User: The target is a LytR/AlgR family response regulator transcription factor.

Target sequence: MFFILIRTILLDDEPLALISMEKHLQKFDRFEVIKTFTSVKDLLKEGPSLDFQVAFLDIEMKSMNGLDIAVLLKSWNESIYIVLLQPTETVLFKPLNYIQ

Starting nanobody, numbered sequentially along the chain: EVQLVESGGGVVQPGGSLRLSCAASGFISYIGAMYWYRQAAGIERELIAAIYGTGRTNYVDSVKGRFTISRDNSENTMYLQMNSLRAEDTGLYYCARVGFRPDDSTDNLSHYLSWGQGTLVTVSS

The two are predicted to dock like this:
């Protein structure tokens, strides 16, 4: 009864939001958070070498445009699932398949 | 900014091979996905092959197994190896790429799409 863990990254420009997201994900046992990012610069440097399947993004980040980040991630690997988090938290885990 | 120039098109017999190149000129700071499109007469331009930042590739069924997209990271050049060419492969072939423009002062990111002018491939006996 062992699950393959889903390798996951989290992106939010607010560090406390990342901590909260990671705590929420720990409840599900299926996610392995392998990296978190608070900046585009670090994402561009480290992200392309990471092997992950899911990214959780805050769509209304102050310093990062979540939709442009989504295009970036899909340009690296079309198979990545992107979950856009909204301020009201009413749309958690809603996958976005963005095809250009 | 970035300009894309395709080359390698020409006239070839059915069953023949061609290798297309897409060279970028100008400075490219961040590399997104790269694409090959083709356009036959009277038909809308169609995506036929993609290579992503991780190296993963995708192809439409009509070219799968015959065409291979690749890139040379050191020269920022993309290729399309076309084997077992058929008459229906005749058309104008375009490369395209998505690029990204970060702004270090604001930590914002924007994206843009660049296109080449195309190279003609004619497959006829």
């Amino acid at each position: 009864m062992f699950f393959i863990l889903i390798r996951t990254i989290l992106l939010d420009d607010e560090p406390l939001a990342l901590i909260s997201m990671e705590k929420h994900l720990q409840k599900f046992d299926r996610f392995e958070v392998i990296k978190t990012f608070t900046s585009v610069k670090d994402l561009l440097k480290e992200g392309p070498s990471l092997d992950f399947q899911v990214a959780f993004l805050d769509i209304e980040m102050k310093s990062m445009n979540g939709l442009d980040i989504a295009v970036l991630l899909k340009s690296w690997n079309e198979s990545i699932y992107i979950v856009l988090l909204q301020p009201t938290e009413t749309v958690l885990f809603k996958p976005l398949n963005y095809i250009q | 900014e970035v300009q894309l120039v395709e080359s390698g098109g020409g006239v070839v017999q059915p069953g023949g091979s061609l290798r297309l190149s897409c060279a970028a000129s100008g400075f490219i700071s961040y590399i997104g996905a790269m694409y090959w499109y083709r356009q036959a007469a009277g038909i809308e331009r169609e995506l036929i092959a993609a290579i992503y930042g991780t190296g993963r590739t995708n192809y439409v069924d009509s070219v799968k197994g015959r065409f291979t997209i690749s890139r040379d990271n050191s020269e920022n050049t993309m290729y399309l190896q076309m084997n077992s060419l058929r008459a229906e492969d005749t058309g104008l072939y375009y490369c395209a790429r998505v690029g990204f423009r970060p702004d270090d002062s604001t930590d914002n990111l924007s994206h843009y799409l660049s296109w080449g002018q195309g190279t003609l491939v004619t497959v006829s006996s």

All structures and binding effects here are computed predictions that only experiments could confirm.

What does L109Q do in the binder?

Model: L109Q is predicted to be deleterious. Leu109, in the binder's CDR3 loop, rests against the target's Val40 and Leu72, whereas the glutamine variant has no reliably modelled binding position. A polar amide probably suits these hydrophobic helix residues poorly. The starting design remains the running best.

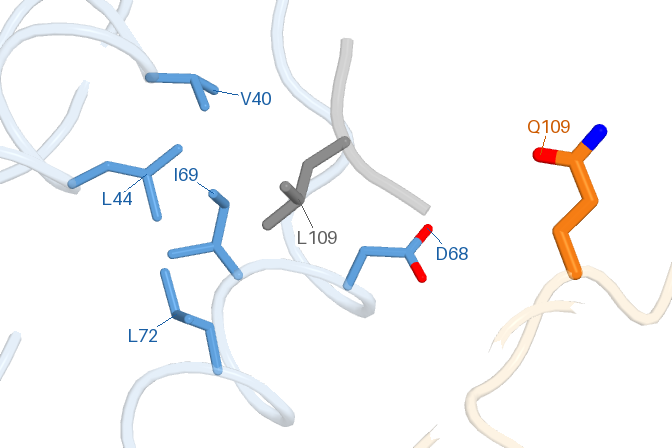
L109Q is overlaid on the earlier pose, with the old side chain gray, the new one orange, and target residues including Val40 and Leu72 blue. Throughout, dashed lines are the polar contacts of just the one model drawn; only those that persist from model to model count as bonds in the text.

User: What about H111F, in the same loop?

Model: The prediction for H111F is deleterious, so histidine stays. The binder's His111 hydrogen-bonds to the target's Asp68 and leans on Val71. With phenylalanine, the complex cannot be placed with confidence. That ring has no hydrogen-bond donor to offer the aspartate, which may account for the loss.

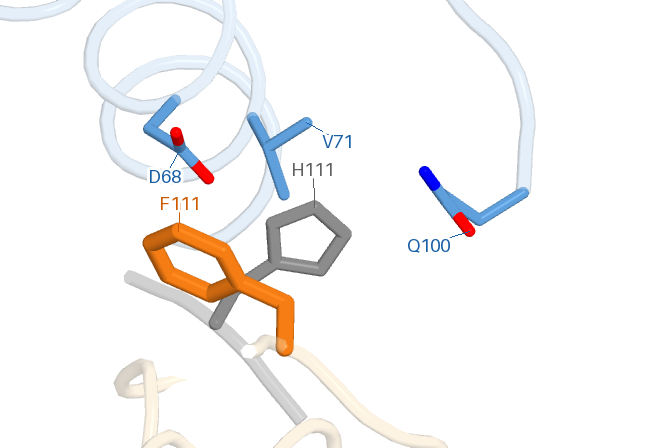
H111F is superimposed on the earlier pose beside target Asp68 and Val71.

User: How does N58F+S110M fare?

Model: This pair is predicted to be deleterious and is dropped. The binder's Asn58, in CDR2, only grazes target Glu78, as its CDR3 residue Ser110 does target Asp68. The variant's binding arrangement is uncertain. Larger hydrophobic groups may sit badly beside these acids, but neither substitution can be singled out.

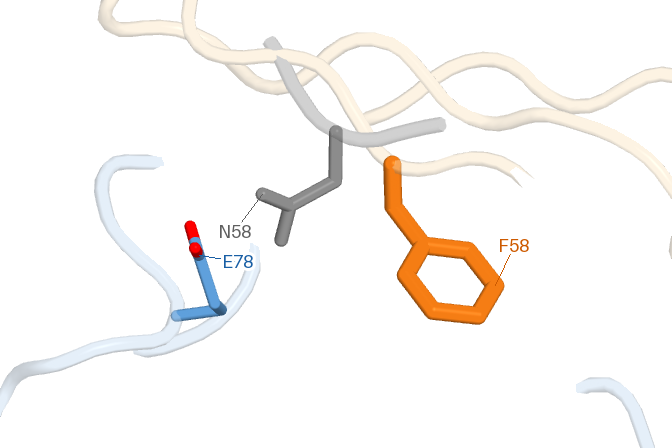
N58F is shown with target Glu78.

User: And Y52S?

Model: A deleterious effect is predicted for Y52S, leaving the running best unchanged. Tyr52 in CDR2 lies against the target's Ser75, Trp76 and Glu78, where a helix gives way to a loop. No dependable complex emerges with serine, which is probably too small to cover that surface.

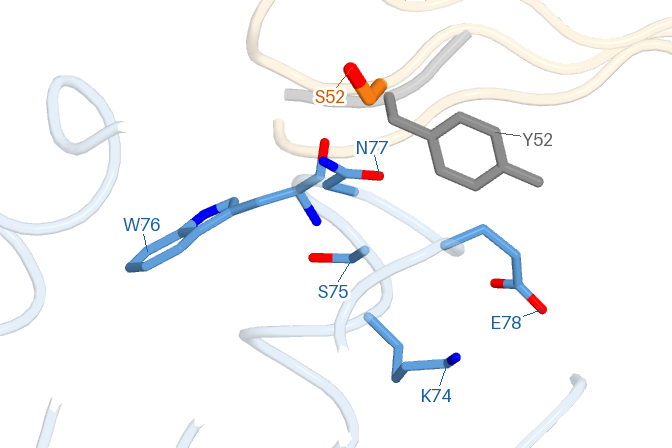
Y52S is laid onto the earlier pose near target Ser75, Trp76 and Glu78.

User: What happens when D107K reverses a charge?

Model: D107K is predicted to be deleterious and is set aside. Asp107 in CDR3 touches the target's Ser39 and Val40 and hydrogen-bonds to the backbone of Val40 and Lys41. The lysine variant yields no trustworthy placement. Exposed backbone NH groups at the start of a helix welcome a carboxylate, so aspartate probably caps this one in a way lysine cannot.

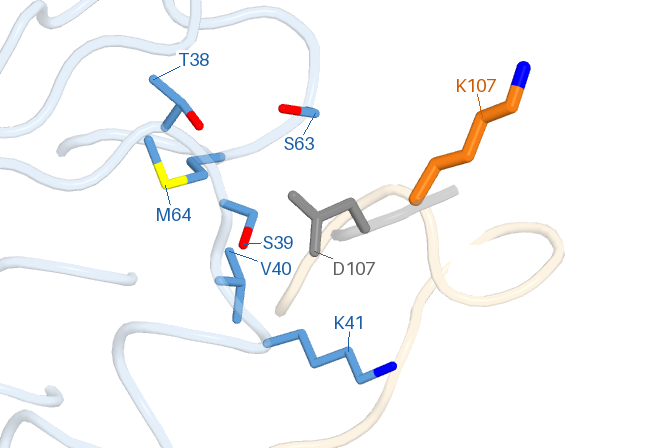
D107K appears beside target Ser39, Val40 and Lys41.

User: What does P102L do?

Model: P102L is predicted to be strongly beneficial and enters the running best. Pro102 in CDR3 meets only the target's Leu44, while leucine reaches Val40 and Lys41 as well. The binder's Leu109 also gains contact with target Asp68. The longer hydrophobic side chain plausibly covers more of the helix face, and removing proline's backbone constraint may help the loop settle.

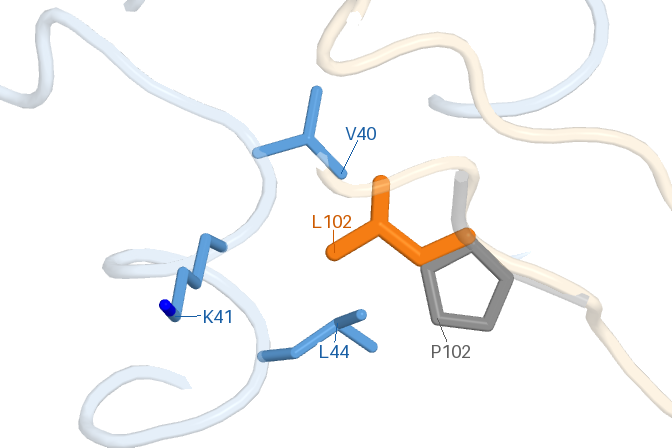
P102L is drawn with target Val40, Lys41 and Leu44.

User: On that background, how does D107N+N108D compare?

Model: The combination is predicted to be deleterious, so it is not kept. The binder's Asn107 touches target Ser63 but gives up the aspartate's contacts with Ser39, Val40, Lys41 and Asn65. Binder residue 108, previously brushing Ser63 and Asn65, now brushes only Ser63. Moving the charge along the loop apparently fails to replace the helix cap, though the two effects are not separated.

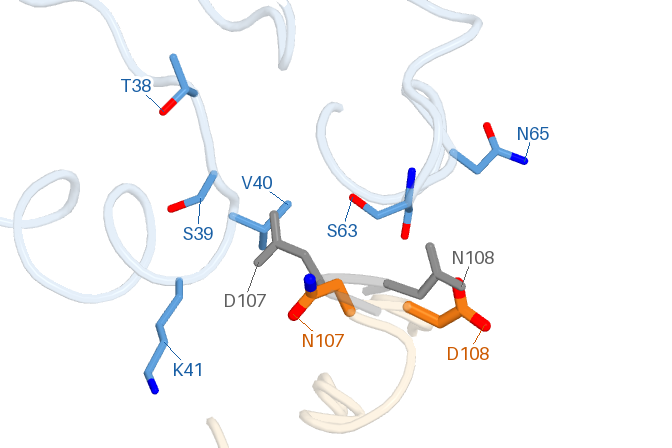
D107N+N108D is shown near target Ser39, Val40, Lys41, Ser63 and Asn65.

User: What about T54Q in CDR2?

Model: The predicted effect of T54Q is beneficial, and it joins P102L in the running best. The binder's Thr54 rests on target Trp76 and bonds to its backbone through both side chain and main chain. Glutamine keeps the packing and the main-chain bond, while its side chain bonds instead to the backbone of target Pro48 and Leu50. Its extra reach probably makes those partners accessible.

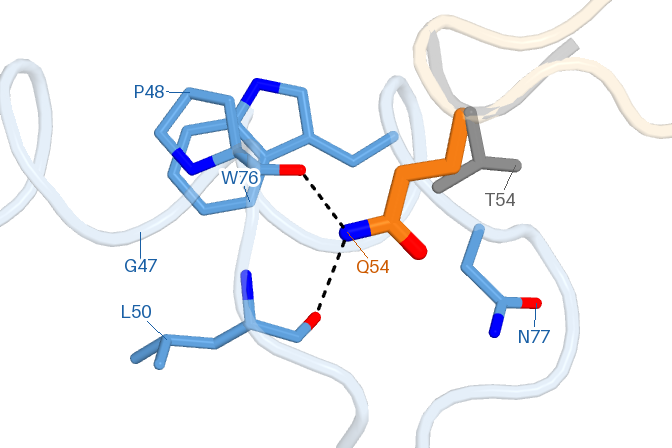
T54Q is pictured with target Pro48, Leu50 and Trp76.

User: How does N108R turn out?

Model: N108R is predicted to be neutral and is not carried forward. The binder's Asn108 shares a main-chain hydrogen bond with target Ser63, whereas arginine only skims the target from Lys62 to Asn65. The longer side chain seems to find no firm partner.

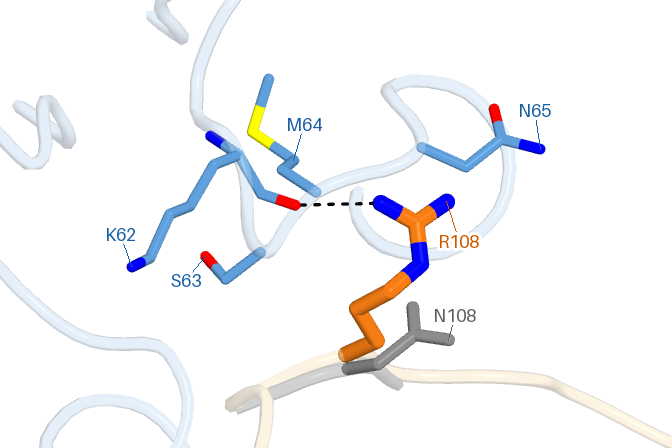
N108R appears alongside target Lys62, Ser63, Met64 and Asn65.

User: And S110N?

Model: The prediction for S110N is neutral, so serine stays. Either binder residue makes only glancing contact with target Asp68, suggesting that these small polar side chains contribute little here.

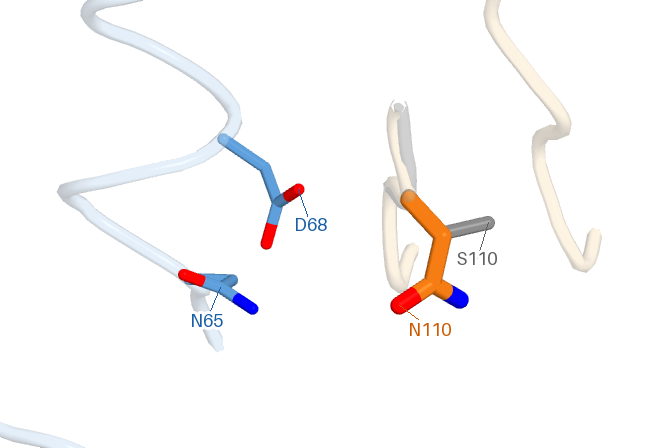
S110N is drawn near target Asn65 and Asp68.

User: What is the effect of H111Y?

Model: H111Y is predicted to be deleterious and is discarded. The binder's His111 bonds to target Asp68 through both side chain and backbone, and touches Val71. Tyrosine lies against both residues but loses the hydrogen bonds. Together with H111F, this suggests that a ring is not enough and that the placement of histidine's donor matters.

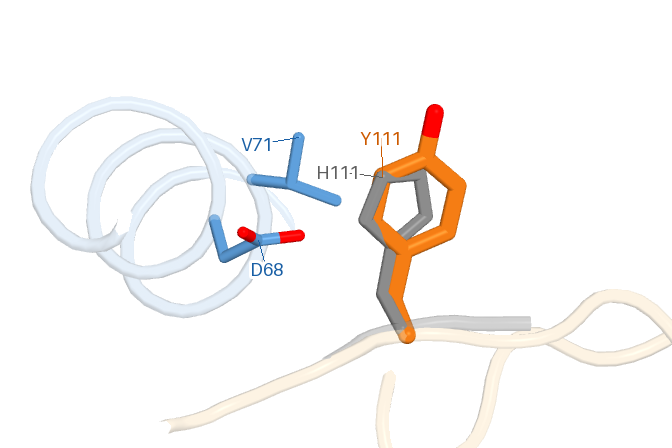
H111Y is shown with target Asp68 and Val71.

User: What about G99D?

Model: G99D comes out neutral in the predictions, and the running best keeps glycine. Neither residue at this CDR3 position makes lasting contact with the target. The binder's Leu109 gains a hydrogen bond from its backbone to target Asn65, without evident benefit.

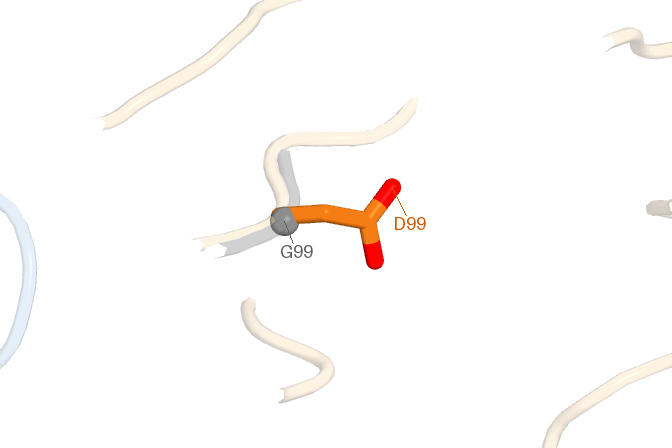
G99D is shown with no target residue close enough to draw.

User: How does L102Y compare?

Model: L102Y is predicted to be neutral, so leucine is retained. Tyrosine covers the same target residues, Val40, Lys41 and Leu44. Elsewhere, the backbones of binder Ile31 and Ala33 gain hydrogen bonds to target Trp76 and Ser75, respectively, and binder Asp104 forms a salt bridge with Lys41. These additions bring no net gain, and either bulky side chain seems adequate for this patch.

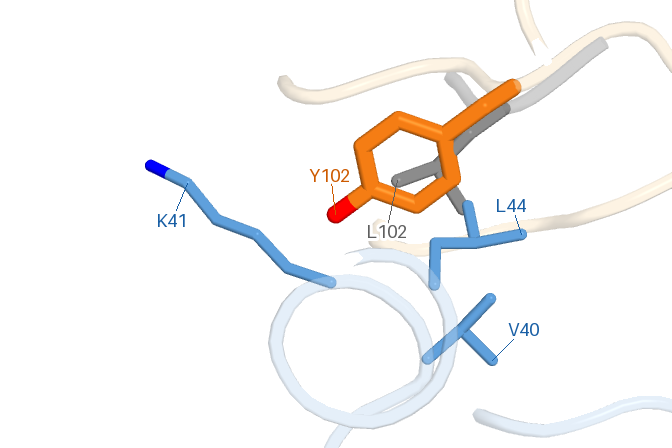
L102Y is pictured against target Val40, Lys41 and Leu44.

User: What happens with Q54K+L109M?

Model: This step is predicted to be strongly deleterious, and neither substitution is kept. The binder's Lys54 preserves the contacts with target Pro48, Leu50 and Trp76, and Met109, like leucine, meets target Val40, Asp68, Ile69 and Leu72. Binder Ile31 and Ala33 even gain backbone hydrogen bonds. The contacts do not explain the result or show which substitution is responsible.

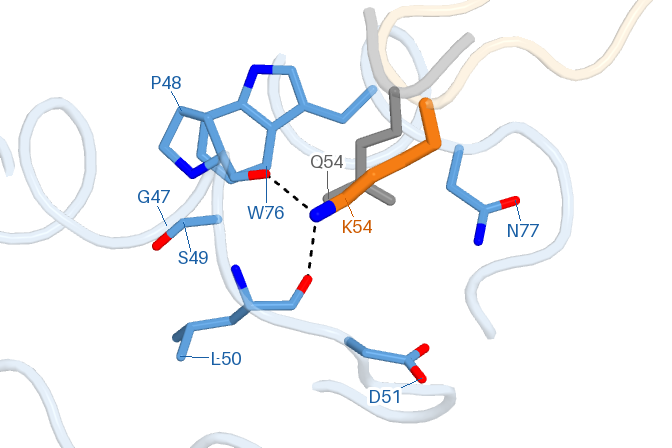
Q54K is drawn with target Pro48, Leu50 and Trp76.

User: And G53L+G99D?

Model: Together they are predicted to be beneficial, and both enter the running best. Gly53 in CDR2 makes main-chain hydrogen bonds with target Ser75 and Trp76. Leucine keeps the bond to Ser75 and nestles against Pro48 and Trp76, while binder residue 99 still has no stable target contact. Since G99D alone is predicted to be neutral, the new hydrophobic packing is the likelier source of the gain.

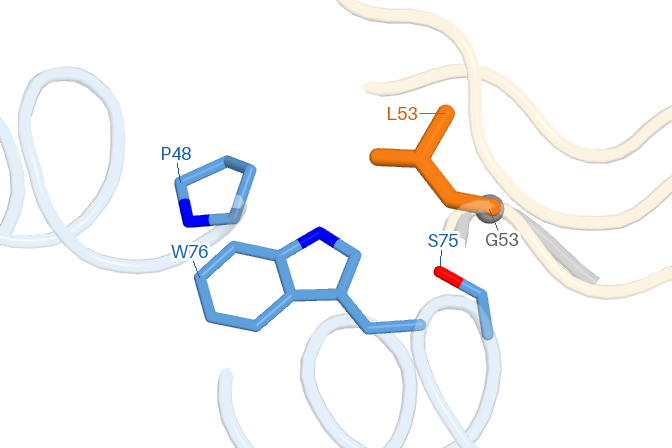
G53L appears with target Pro48, Ser75 and Trp76.

User: What does L53G+Q54N do from there?

Model: A deleterious outcome is predicted, so Leu53 and Gln54 stay. The binder's Gly53 retains the main-chain bond to target Ser75 but loses the packing against Pro48 and Trp76. Its Asn54 bonds to target Trp76 and touches Trp76 and Asn77, yet no longer reaches the Pro48 and Leu50 backbone. Shortening either side chain could contribute.

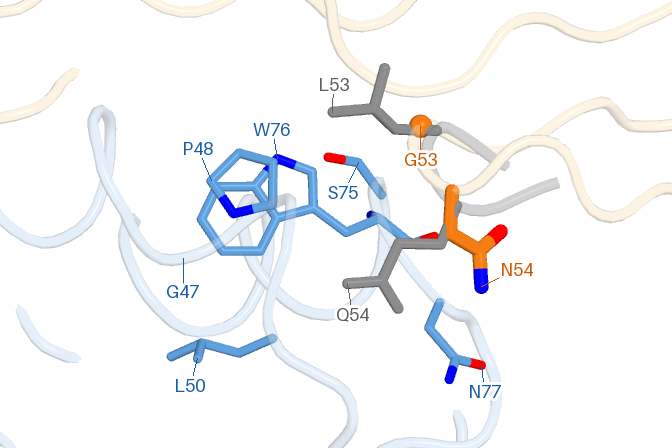
L53G+Q54N is shown near target Pro48, Leu50, Ser75, Trp76 and Asn77.

User: How does F100R fare?

Model: F100R is predicted to be strongly deleterious and is rejected. Phe100 in CDR3 sits on the target's Val71, Leu72 and Ser75, and with arginine no convincing binding arrangement is found. Burying a charge against this largely hydrophobic helix face is probably costly.

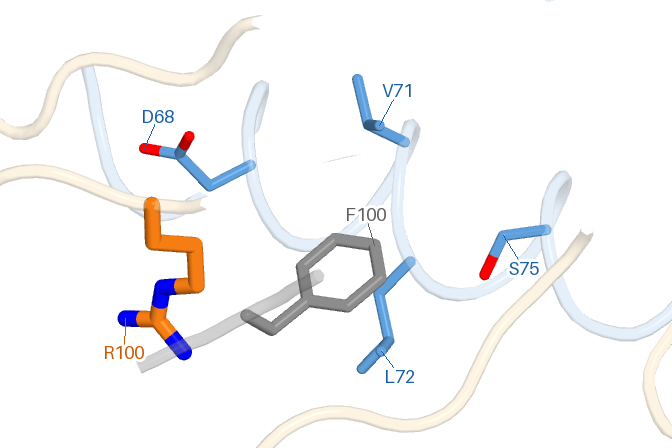
F100R is overlaid on the earlier pose beside target Val71, Leu72 and Ser75.

User: What about Y52L+H111K?

Model: The prediction is strongly deleterious, and the running best stands. In it, binder Tyr52 contacts target Ser75 and Glu78, while binder His111 engages Asp68 and Val71. The variant cannot be positioned reliably, so a salt bridge from lysine to Asp68 cannot be assumed. The loss of either ring may matter.

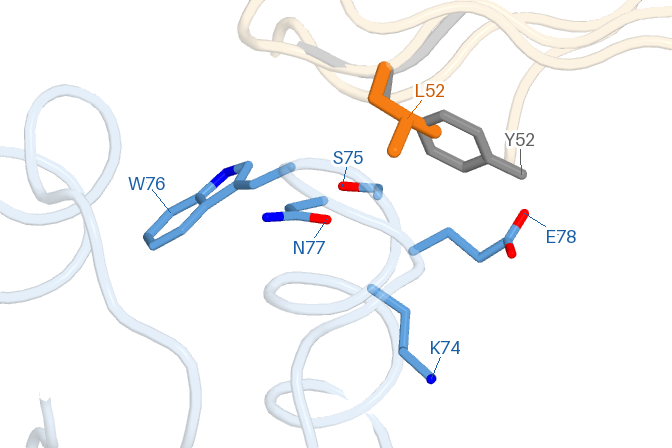
Y52L is superimposed on the earlier pose near target Ser75, Trp76 and Glu78.

User: And Y30I+H111S?

Model: This pair is predicted to be deleterious and is not adopted. In CDR1, Ile30 touches target Leu44 as tyrosine does. The binder's Ser111 keeps the hydrogen bonds to target Asp68 but loses contact with Val71. That fits the idea that histidine supplies both bonding and packing, although the smaller residue at position 30 may share the cost.

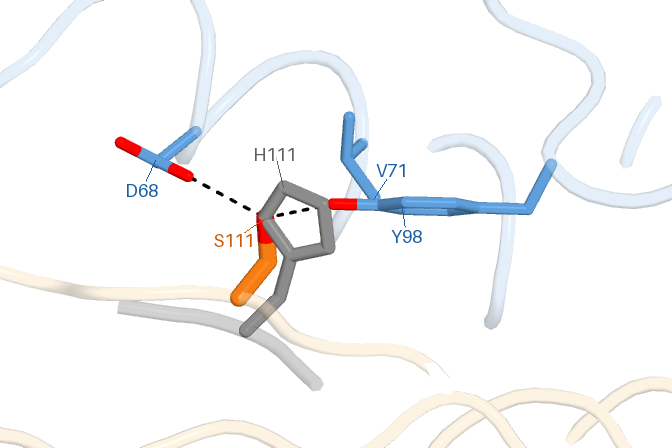
H111S is drawn with target Asp68 and Val71.

User: Which design is best overall?

Model: It carries G53L+T54Q+G99D+P102L, a combination predicted to be strongly beneficial relative to the start, with a confidently modelled interface.

Its sequence is: EVQLVESGGGVVQPGGSLRLSCAASGFISYIGAMYWYRQAAGIERELIAAIYLQGRTNYVDSVKGRFTISRDNSENTMYLQMNSLRAEDTGLYYCARVDFRLDDSTDNLSHYLSWGQGTLVTVSS

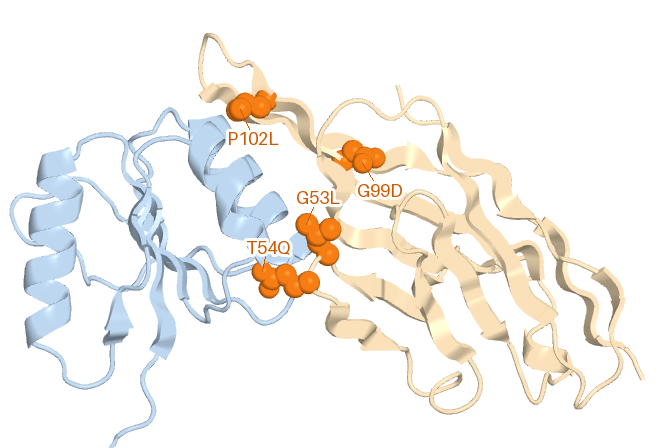
The whole complex shows the target in pale blue and the binder in pale orange, with side chains that differ from the start as orange spheres.

User: What does this target want from a binder?

Model: The predictions favor hydrophobic coverage of its helices. In CDR3, that means Phe100 on target Val71 and Leu72, Leu109 on Val40 and Leu72, and leucine or tyrosine at 102 across Val40, Lys41 and Leu44. In CDR2, it means Tyr52 beside target Ser75 and Glu78, and probably Leu53 against Pro48 and Trp76.

They also favor well-placed polar groups on the binder: Asp107 at the target's Val40 and Lys41 backbone, Gln54 reaching the Pro48 and Leu50 backbone, and His111 bonding to Asp68 while touching Val71. Binder positions 99, 108 and 110 tolerate the single polar substitutions tried.

They argue against a charge like arginine's at 100, a polar amide at 109, charge reversal at 107, a small side chain at 52 and larger rings at 111. Q54K+L109M is also best avoided, since its predicted binding is far poorer even though its contacts look intact.